Target, a bacterial DUF1476 domain-containing protein: MSSFNDRKDAFENKFAHDEGLRFRVEARTCKLFGLWVAEQLGLNGADATTYAGEVVAANLEEAGFDDVKRKVRPDIDAKGLDISDHMLDTMLDQFAQTAKEQIMAE

Starting nanobody, numbered sequentially along the chain: QLQLVESGGGLVQAGGSMRLSCAASGFIADDLVGWHRQAPGKQRELVAKILKDATSYDDSVKGRFTISRDNTKNTVYLQMNSLKVEDTAVYYCAALDISSLIVPMYWGQGTQVTVSS

This is the structural model for those sequences.
Amino acid sequence: MSSFNDRKDAFENKFAHDEGLRFRVEARTCKLFGLWVAEQLGLNGADATTYAGEVVAANLEEAGFDDVKRKVRPDIDAKGLDISDHMLDTMLDQFAQTAKEQIMAE
Amino acid sequence: QLQLVESGGGLVQAGGSMRLSCAASGFIADDLVGWHRQAPGKQRELVAKILKDATSYDDSVKGRFTISRDNTKNTVYLQMNSLKVEDTAVYYCAALDISSLIVPMYWGQGTQVTVSS
């Protein structure tokens, strides 16, 4: 009865050794994160989708998520939202885990 | 669904140039497209990626490789200059449909690039 845990362990091992899987997980992470930020900014529908695409494009600048945080910071500040860099890191970590779980369940 | 076909690989001498093409069966203008390579006995690695006008390159190819797209042909290119023996690999393109929440990924079959000294 440990099939989910065995599947998760196998997936994490594959994730560590499969660059294509990391490529997809990173993109989905940025998409989910971008949609979350768009919601905080009050964007909806097509505007939210467009914003999330801009966040994914920002992630091309460098490895990791510093470029993504740099992209969203001025938008958050312009809206007067009290969202710290720590909160952004927390949400990125959560969305990275969500992305892995969603892809594992596919 | 979306099909990707790489072409343009072959044998080339070190220092030479080669252009790879990744032709898509459908619209990819808004997709995140990456060129990946796998050398014998090595793990596959991302070489370059493009989303709209944004591009990124692995450090090992910066200044030598250029990724570009022609949206009228649904094609993404990898221009490889100053080729080195260590660039020998099977090159694959992959497309991520970022318009979809699940961001599905599509791979090509690969094209062999062999750089001889």

All structures and binding effects here were predicted by computation, and none were measured.

Under S56R+I102G, the first round, predicted affinity for the target went up. In the binder's CDR2, Ser56 had rested against target Leu60 and hydrogen-bonded to its backbone. Arg56 still touched Leu60, but also formed a salt bridge with target Glu26 and lay against loop residue Glu62, bonding to its backbone. A long, positive side chain plausibly suited this acidic patch. In CDR3, Gly102 gave up Ile102's backbone hydrogen bonds to target Arg24 and Arg28. Neither swap was tested alone, and both entered the running best.

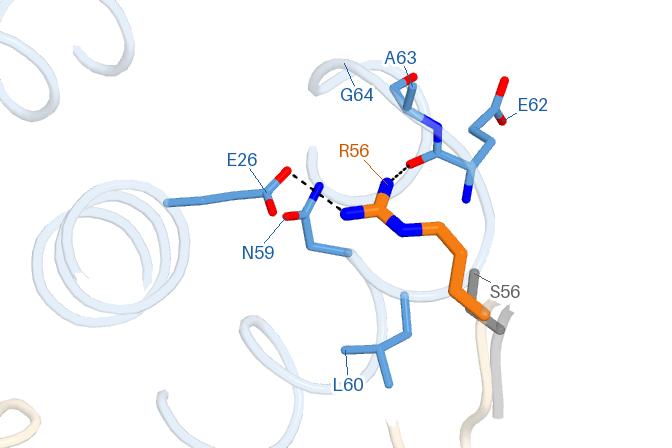
S56R near target Glu26, Leu60 and Glu62, with the old side chain gray, the new one orange and target residues blue. Each close-up shows one of several predicted models, with close polar atoms joined by dashes; the description keeps to bonds found in a majority of the models.

When L96Y+L101F went into the binder, predicted affinity fell sharply. Leu96 in CDR3 had sat against target Phe23 and Arg24. Tyr96 kept Arg24, reached Ala27 and hydrogen-bonded to Arg28, but left Phe23. Binder Phe101 added target Arg28 and Leu32 to the leucine's contact with Lys31. The added contacts did not pay off, perhaps because a close fit on Phe23 mattered more. Both swaps were dropped.

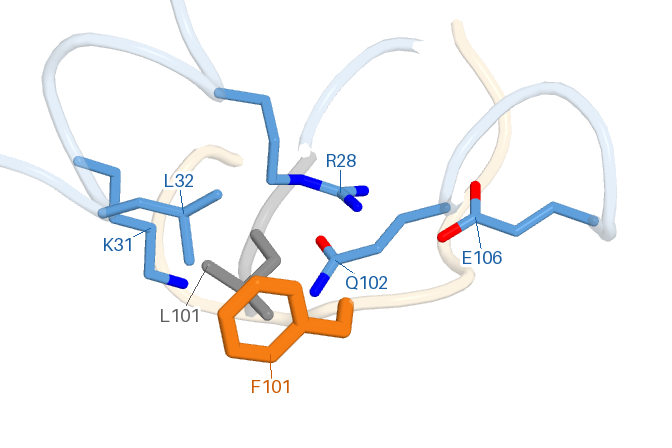
L101F near target Arg28, Lys31 and Leu32.

Relative to the running best, L51Y+R56S made the nanobody a poorer predicted binder. Leu51 in CDR2 had covered Val56, Ala57 and Leu60 on a target helix, and Tyr51 extended that to Gly53. Returning binder position 56 to serine, however, removed the links to target Glu26 and Glu62. That loss seemed the likelier cause, though the tyrosine could have contributed. The running best stayed as it was.

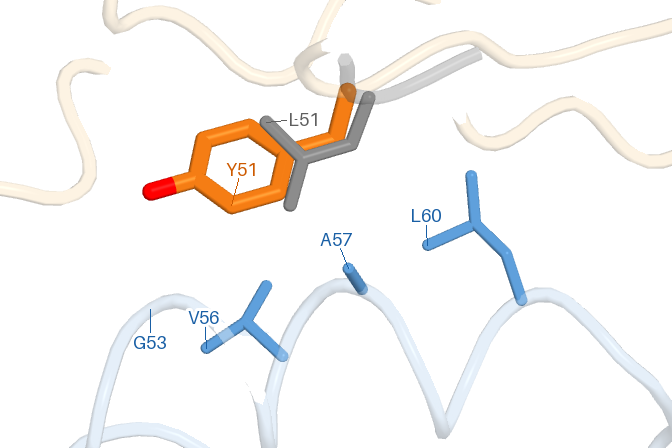
L51Y beside target Gly53, Val56, Ala57 and Leu60.

The predicted binding verdict on L32D+S100T: much worse. The binder's Leu32, in CDR1, had nestled against target Phe23 and Leu60, while Ser100 in CDR3 only brushed target Lys31. The variant could not be placed reliably on the target, so there were no new contacts to read. Burying a charged aspartate against nonpolar side chains is usually costly, which may explain the result. The pair was discarded.

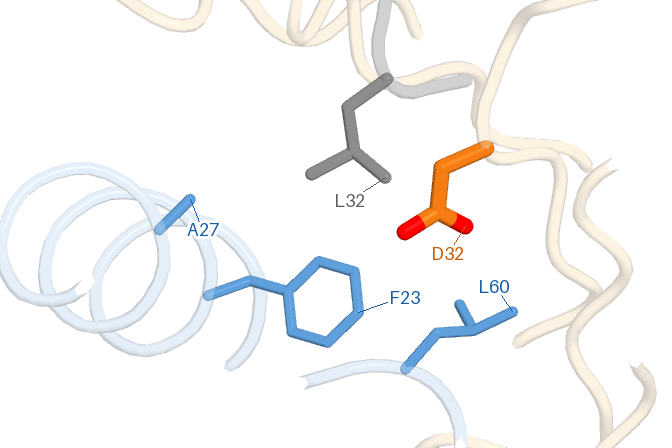
L32D with target Phe23, Ala27 and Leu60.

Under S99T+V103N, modelled affinity held about steady. Thr99 in CDR3 grazed target Lys31, as the serine had. Binder Val103 had been in only light contact with target Arg24 and Arg28, whereas Asn103 bonded to Arg24 through its backbone and also hydrogen-bonded to Arg28. Surface hydrogen bonds often just replace bonds to water, so these may have gained little. Neither swap was carried forward.

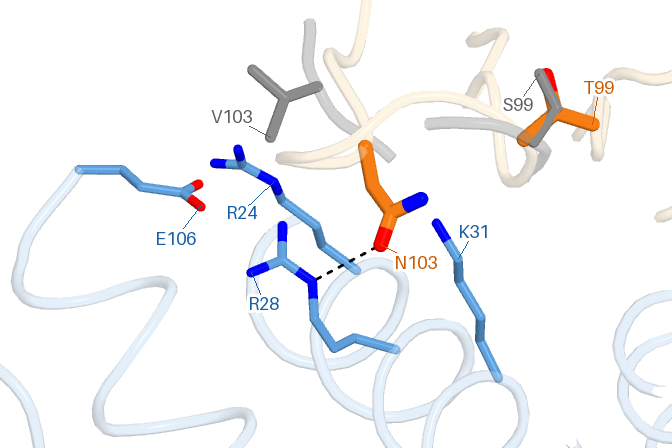
V103N and S99T near target Arg24, Arg28 and Lys31.

When L96Y+M105F was put into CDR3, computed affinity dropped steeply. Tyr96 again met target Ala27 and Arg28, this time losing both Phe23 and Arg24. Binder Phe105 touched target Phe23 and Arg24, just as Met105 had. Two poor rounds now shared Tyr96 and its departure from Phe23, which suggested that leucine fitted better, although each had a second swap. The running best was unchanged.

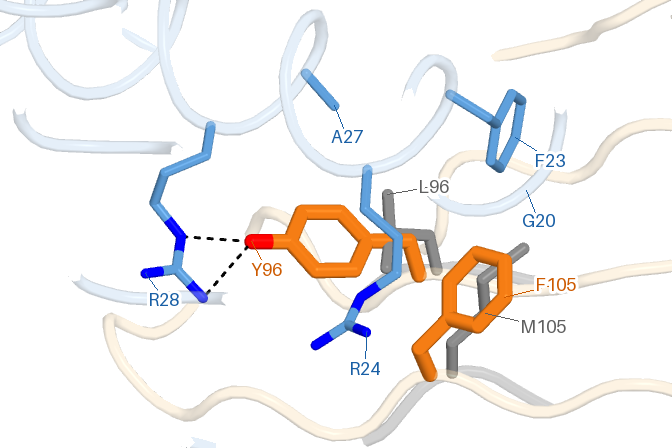
L96Y and M105F with target Phe23, Arg24, Ala27 and Arg28.

Relative to the running best, A29S+L51F gave a better predicted binder. Position 29 in CDR1 had no lasting contact with the target before or after. Binder Phe51 kept the leucine's contacts with target Val56, Ala57 and Leu60 and added Gly53, while framework His36 gained contact with target Glu19. Glycine and alanine leave a flat patch on a helix that a ring can cover, so Phe51 was the more plausible contributor, though it was not isolated. Both swaps were kept.

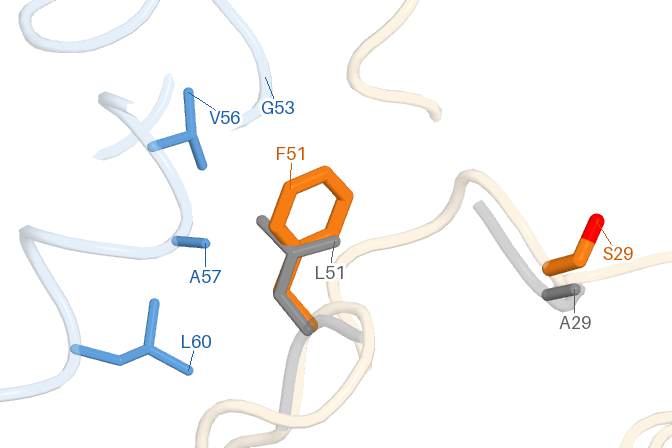
L51F and A29S, with target Gly53, Val56, Ala57 and Leu60.

For G34V+M105Y, the computed binding verdict was a large decline. Gly34 in CDR1 had just reached target Phe23, and Met105 in CDR3 had lain across target Gly20, Phe23 and Arg24. No dependable bound arrangement emerged for the variant. Both swaps added bulk near Phe23, so crowding was a reasonable guess, and neither was retained.

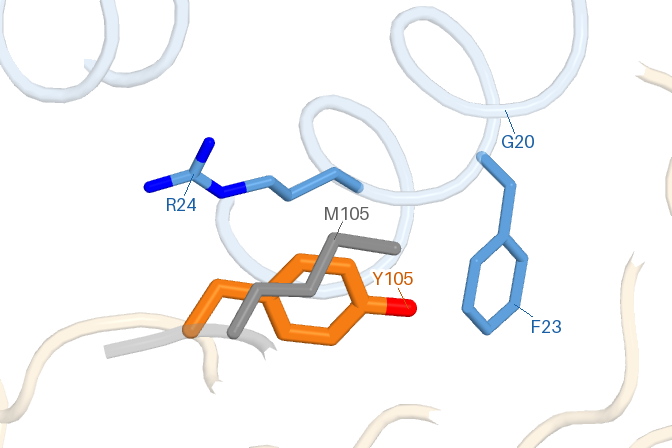
M105Y near target Gly20, Phe23 and Arg24.

Under I50R+R56P, predicted affinity went far down. Ile50 in CDR2 had only skimmed target Leu60, but binder Arg56 had held target Glu26 and the backbones of Asn59 and Glu62. The new complex was too uncertain to interpret. Proline cannot donate those hydrogen bonds and restricts the backbone, while arginine in place of Ile50 may have disturbed CDR2 itself. The running best stood.

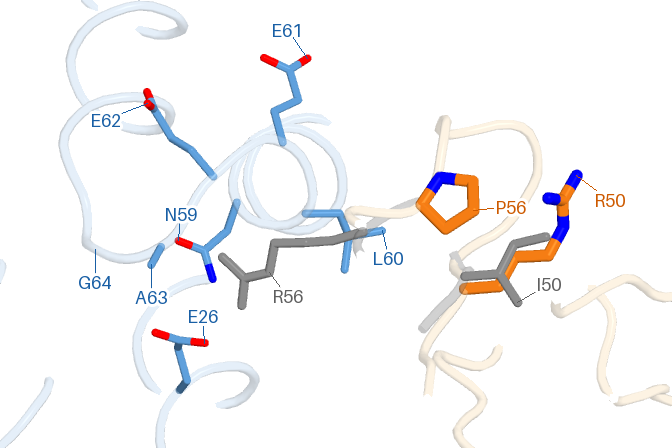
R56P and I50R with target Glu26, Asn59, Leu60 and Glu62.

When the binder took L32N+A94E, expected affinity fell heavily. Asn32 in CDR1 lost the leucine's contact with target Phe23 and scarcely reached Leu60. Binder Ala94 had been at the edge of Phe23, and Glu94 found no stable partner. Despite new backbone bonds elsewhere, binder His36 lost its hydrogen bond to target Glu19, and binder Lys49 its salt bridge to target Glu26. Polar groups seemed poorly suited to the surroundings of Phe23, and both swaps were dropped.

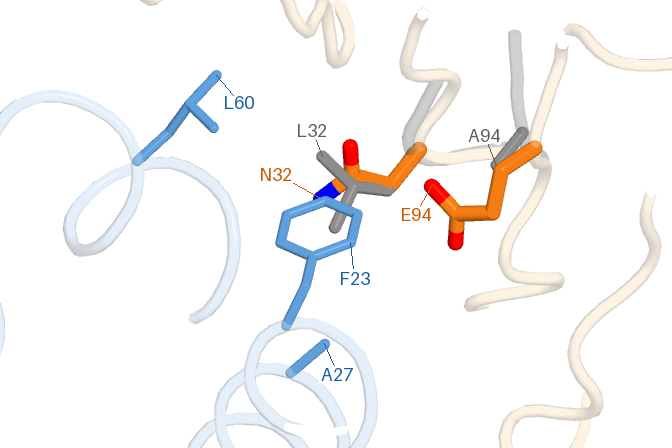
L32N and A94E near target Phe23, Ala27 and Leu60.

Relative to the running best, F51L+R56S produced a weaker predicted binder. These swaps restored the starting CDR2. Leu51 no longer reached target Gly53, and Ser56 exchanged the arginine's links to target Glu26, Asn59 and Glu62 for a hydrogen bond to the Leu60 backbone. This supported the joint value of Phe51 and Arg56, which both stayed.

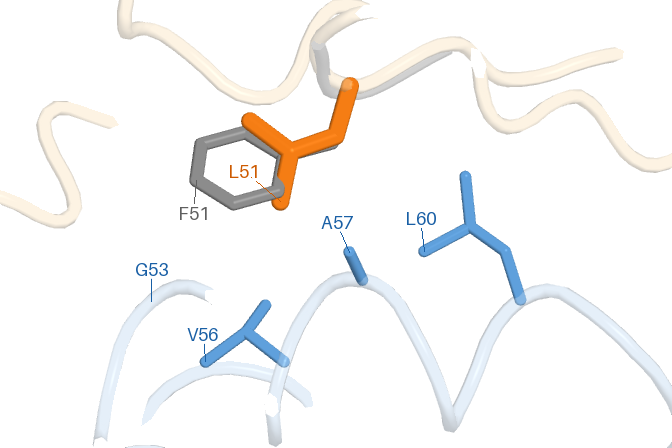
F51L beside target Gly53, Val56, Ala57 and Leu60.

The modelled binding verdict on L32I+R56I: far worse. Binder Leu32 had contacted target Phe23 and Leu60, and Arg56 had engaged the acidic patch beside them, but the variant had no trustworthy placement. Isoleucine could not reproduce the arginine's polar bonds. At position 32 it kept the hydrophobic character, though branching closer to the backbone might have spoiled the fit. Neither swap was kept.

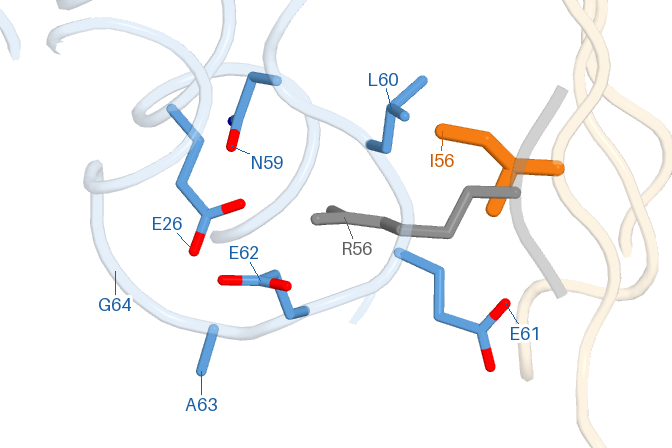
R56I with target Glu26, Asn59, Leu60 and Glu62.

Under L101T+M105Q, predicted affinity rose. Leu101 in CDR3 had leaned on target Arg28, Lys31 and Leu32, with a backbone bond to Arg28, whereas Thr101 only brushed Arg28 and Lys31. Binder Gln105 gave up the methionine's contact with target Phe23, stayed against Arg24 and hydrogen-bonded to the backbone of Gly20. Elsewhere, framework Arg44 gained salt bridges with target Asp18 and Glu19, and binder Arg56 picked up target Ala63 while losing its bonds to Glu26 and Asn59. The new polar contacts around target residues 18 to 20 may have outweighed the losses. This became the running best.

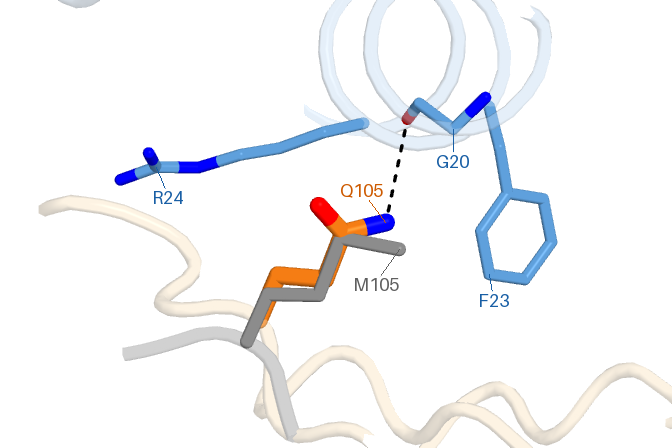
M105Q near target Gly20, Phe23 and Arg24.

When F51L+R56G was introduced, computed affinity fell a long way. Binder Leu51 retained target Val56 and Ala57 but lost Gly53 and Leu60. Gly56, with no side chain, let go of target Glu62 and Ala63 and hardly met Leu60. Binder His36 and Arg44 also lost target Glu19 and Asp18, respectively, suggesting that trimming CDR2 unsettled the wider interface. The swaps were discarded.

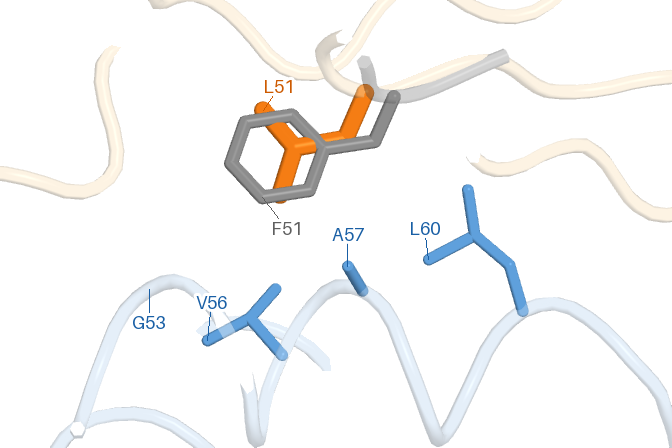
F51L with target Gly53, Val56, Ala57 and Leu60.

Relative to the running best, K49E+S100D left a much poorer predicted binder. Lys49 in CDR2 had lain along target Phe23 and Leu60 while pairing with Glu26. Glu49 kept only Leu60 and brought a like charge toward Glu26, a probable source of repulsion. In CDR3, Asp100 lost the serine's backbone bond to target Lys31. Binder Arg56 regained Glu26, but the binder's His36 and Arg44 again lost target Glu19 and Asp18, respectively. Neither swap survived.

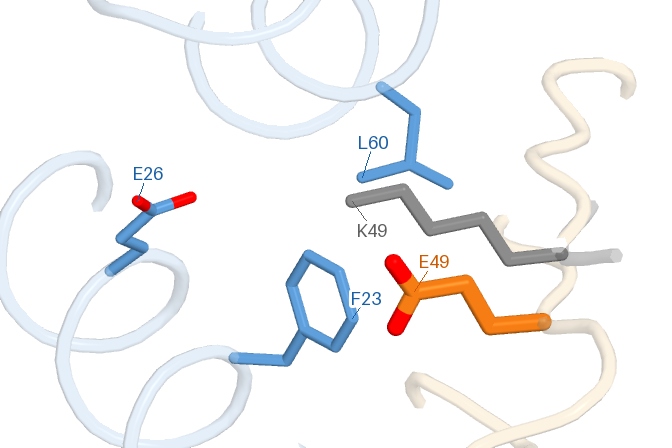
K49E near target Phe23, Glu26 and Leu60.

For T101S+P104L, the verdict was that predicted binding worsened. Old and new residues alike made only glancing contact, binder position 101 with target Arg28 and Lys31, and position 104 with target Arg24. The contacts did not explain the decline, though the proline may have helped hold CDR3 in shape. The running best remained.

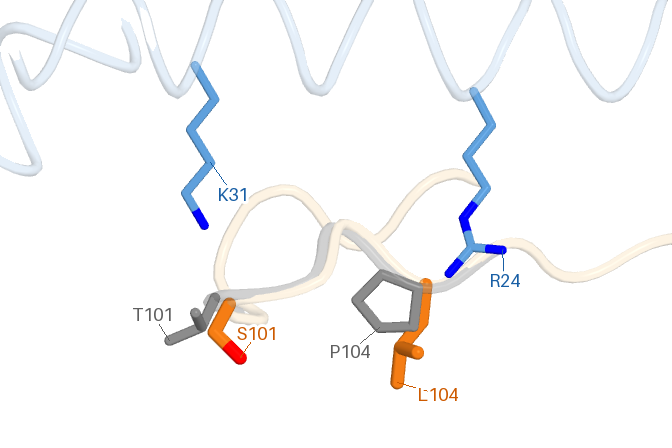
T101S and P104L with target Arg24 and Lys31.

Under I50K+Q105S, modelled affinity went down. Binder position 50 stayed at the fringe of target Leu60. Ser105 still touched target Arg24 but lost the glutamine's hydrogen bond to Gly20, presumably because it was too short. Framework Arg44 also lost its salt bridges to target Asp18 and Glu19. This fitted a useful role for Gln105 without excluding a cost from Lys50, and the pair was dropped.

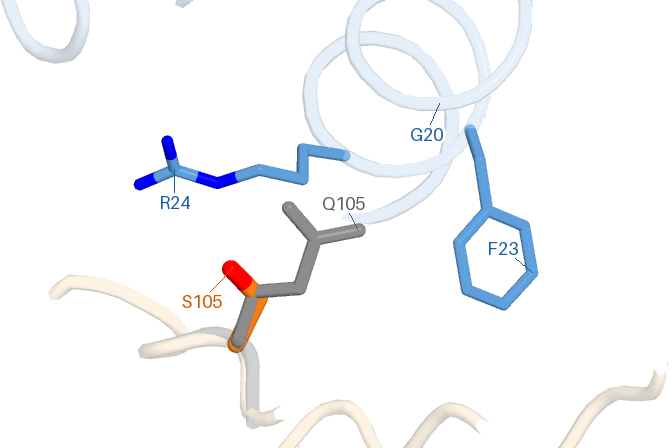
Q105S beside target Gly20, Phe23 and Arg24.

When F51L+R56S was put into the current running best, predicted affinity fell sharply, a larger drop than the same pair had caused earlier. Binder Leu51 again lost target Gly53, and Ser56 bonded to the target's Leu60 backbone instead of reaching Glu62 and Ala63. Arg56 had no salt bridge to Glu26 in this background, so the value of the Phe51 and Arg56 pair apparently went beyond that charge pairing. Both reversions were rejected.

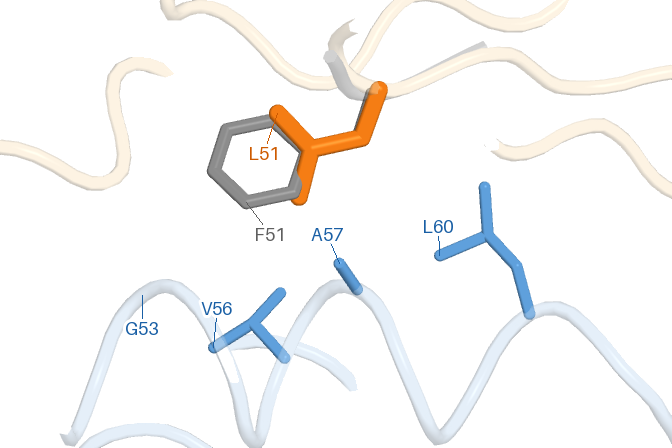
F51L near target Gly53, Val56, Ala57 and Leu60.

The overall best design carried A29S+L51F+S56R+L101T+I102G+M105Q. It had a confidently modelled interface and was predicted to bind far better than the starting nanobody.

Final sequence: QLQLVESGGGLVQAGGSMRLSCAASGFISDDLVGWHRQAPGKQRELVAKIFKDATRYDDSVKGRFTISRDNTKNTVYLQMNSLKVEDTAVYYCAALDISSTGVPQYWGQGTQVTVSS

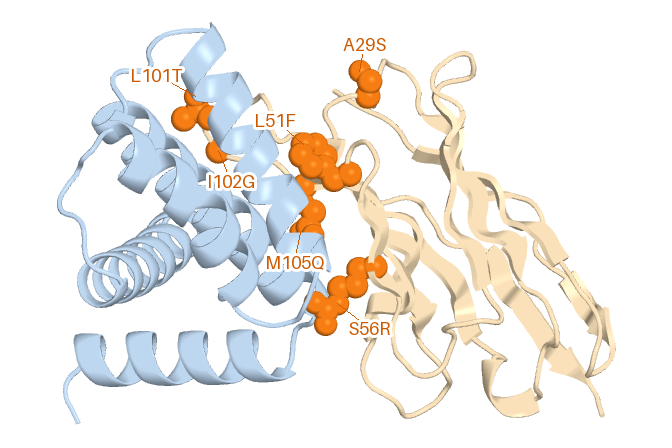
The whole final complex, with the target pale blue, the binder pale orange and side chains that differ from the start as orange spheres.

For this target, the predictions favored a close nonpolar fit around Phe23 and Leu60. Binder Leu32, His36, Leu46, Leu96 and the aliphatic stem of Lys49 surrounded Phe23, while binder Phe51 covered the target helix from Gly53 to Leu60. At the acidic edges they favored long, positive side chains: binder Lys49 for target Glu26, Arg44 for Asp18 and Glu19, and Arg56 along the loop at Glu62 and Ala63. In CDR3, the preferred design used Gln105 to reach the backbone of target Gly20, and its own backbone to hydrogen-bond with target Arg24 and Lys31.

The predictions disfavored designs with polar residues at binder position 32, an acid at 49 or 94, tyrosine at 96, an aromatic ring at 105, or any tested replacement for Arg56. Extra contacts around target Arg28 brought no predicted gain in the combinations tried. Since the swaps always came in pairs, each of these single-position preferences remained an inference.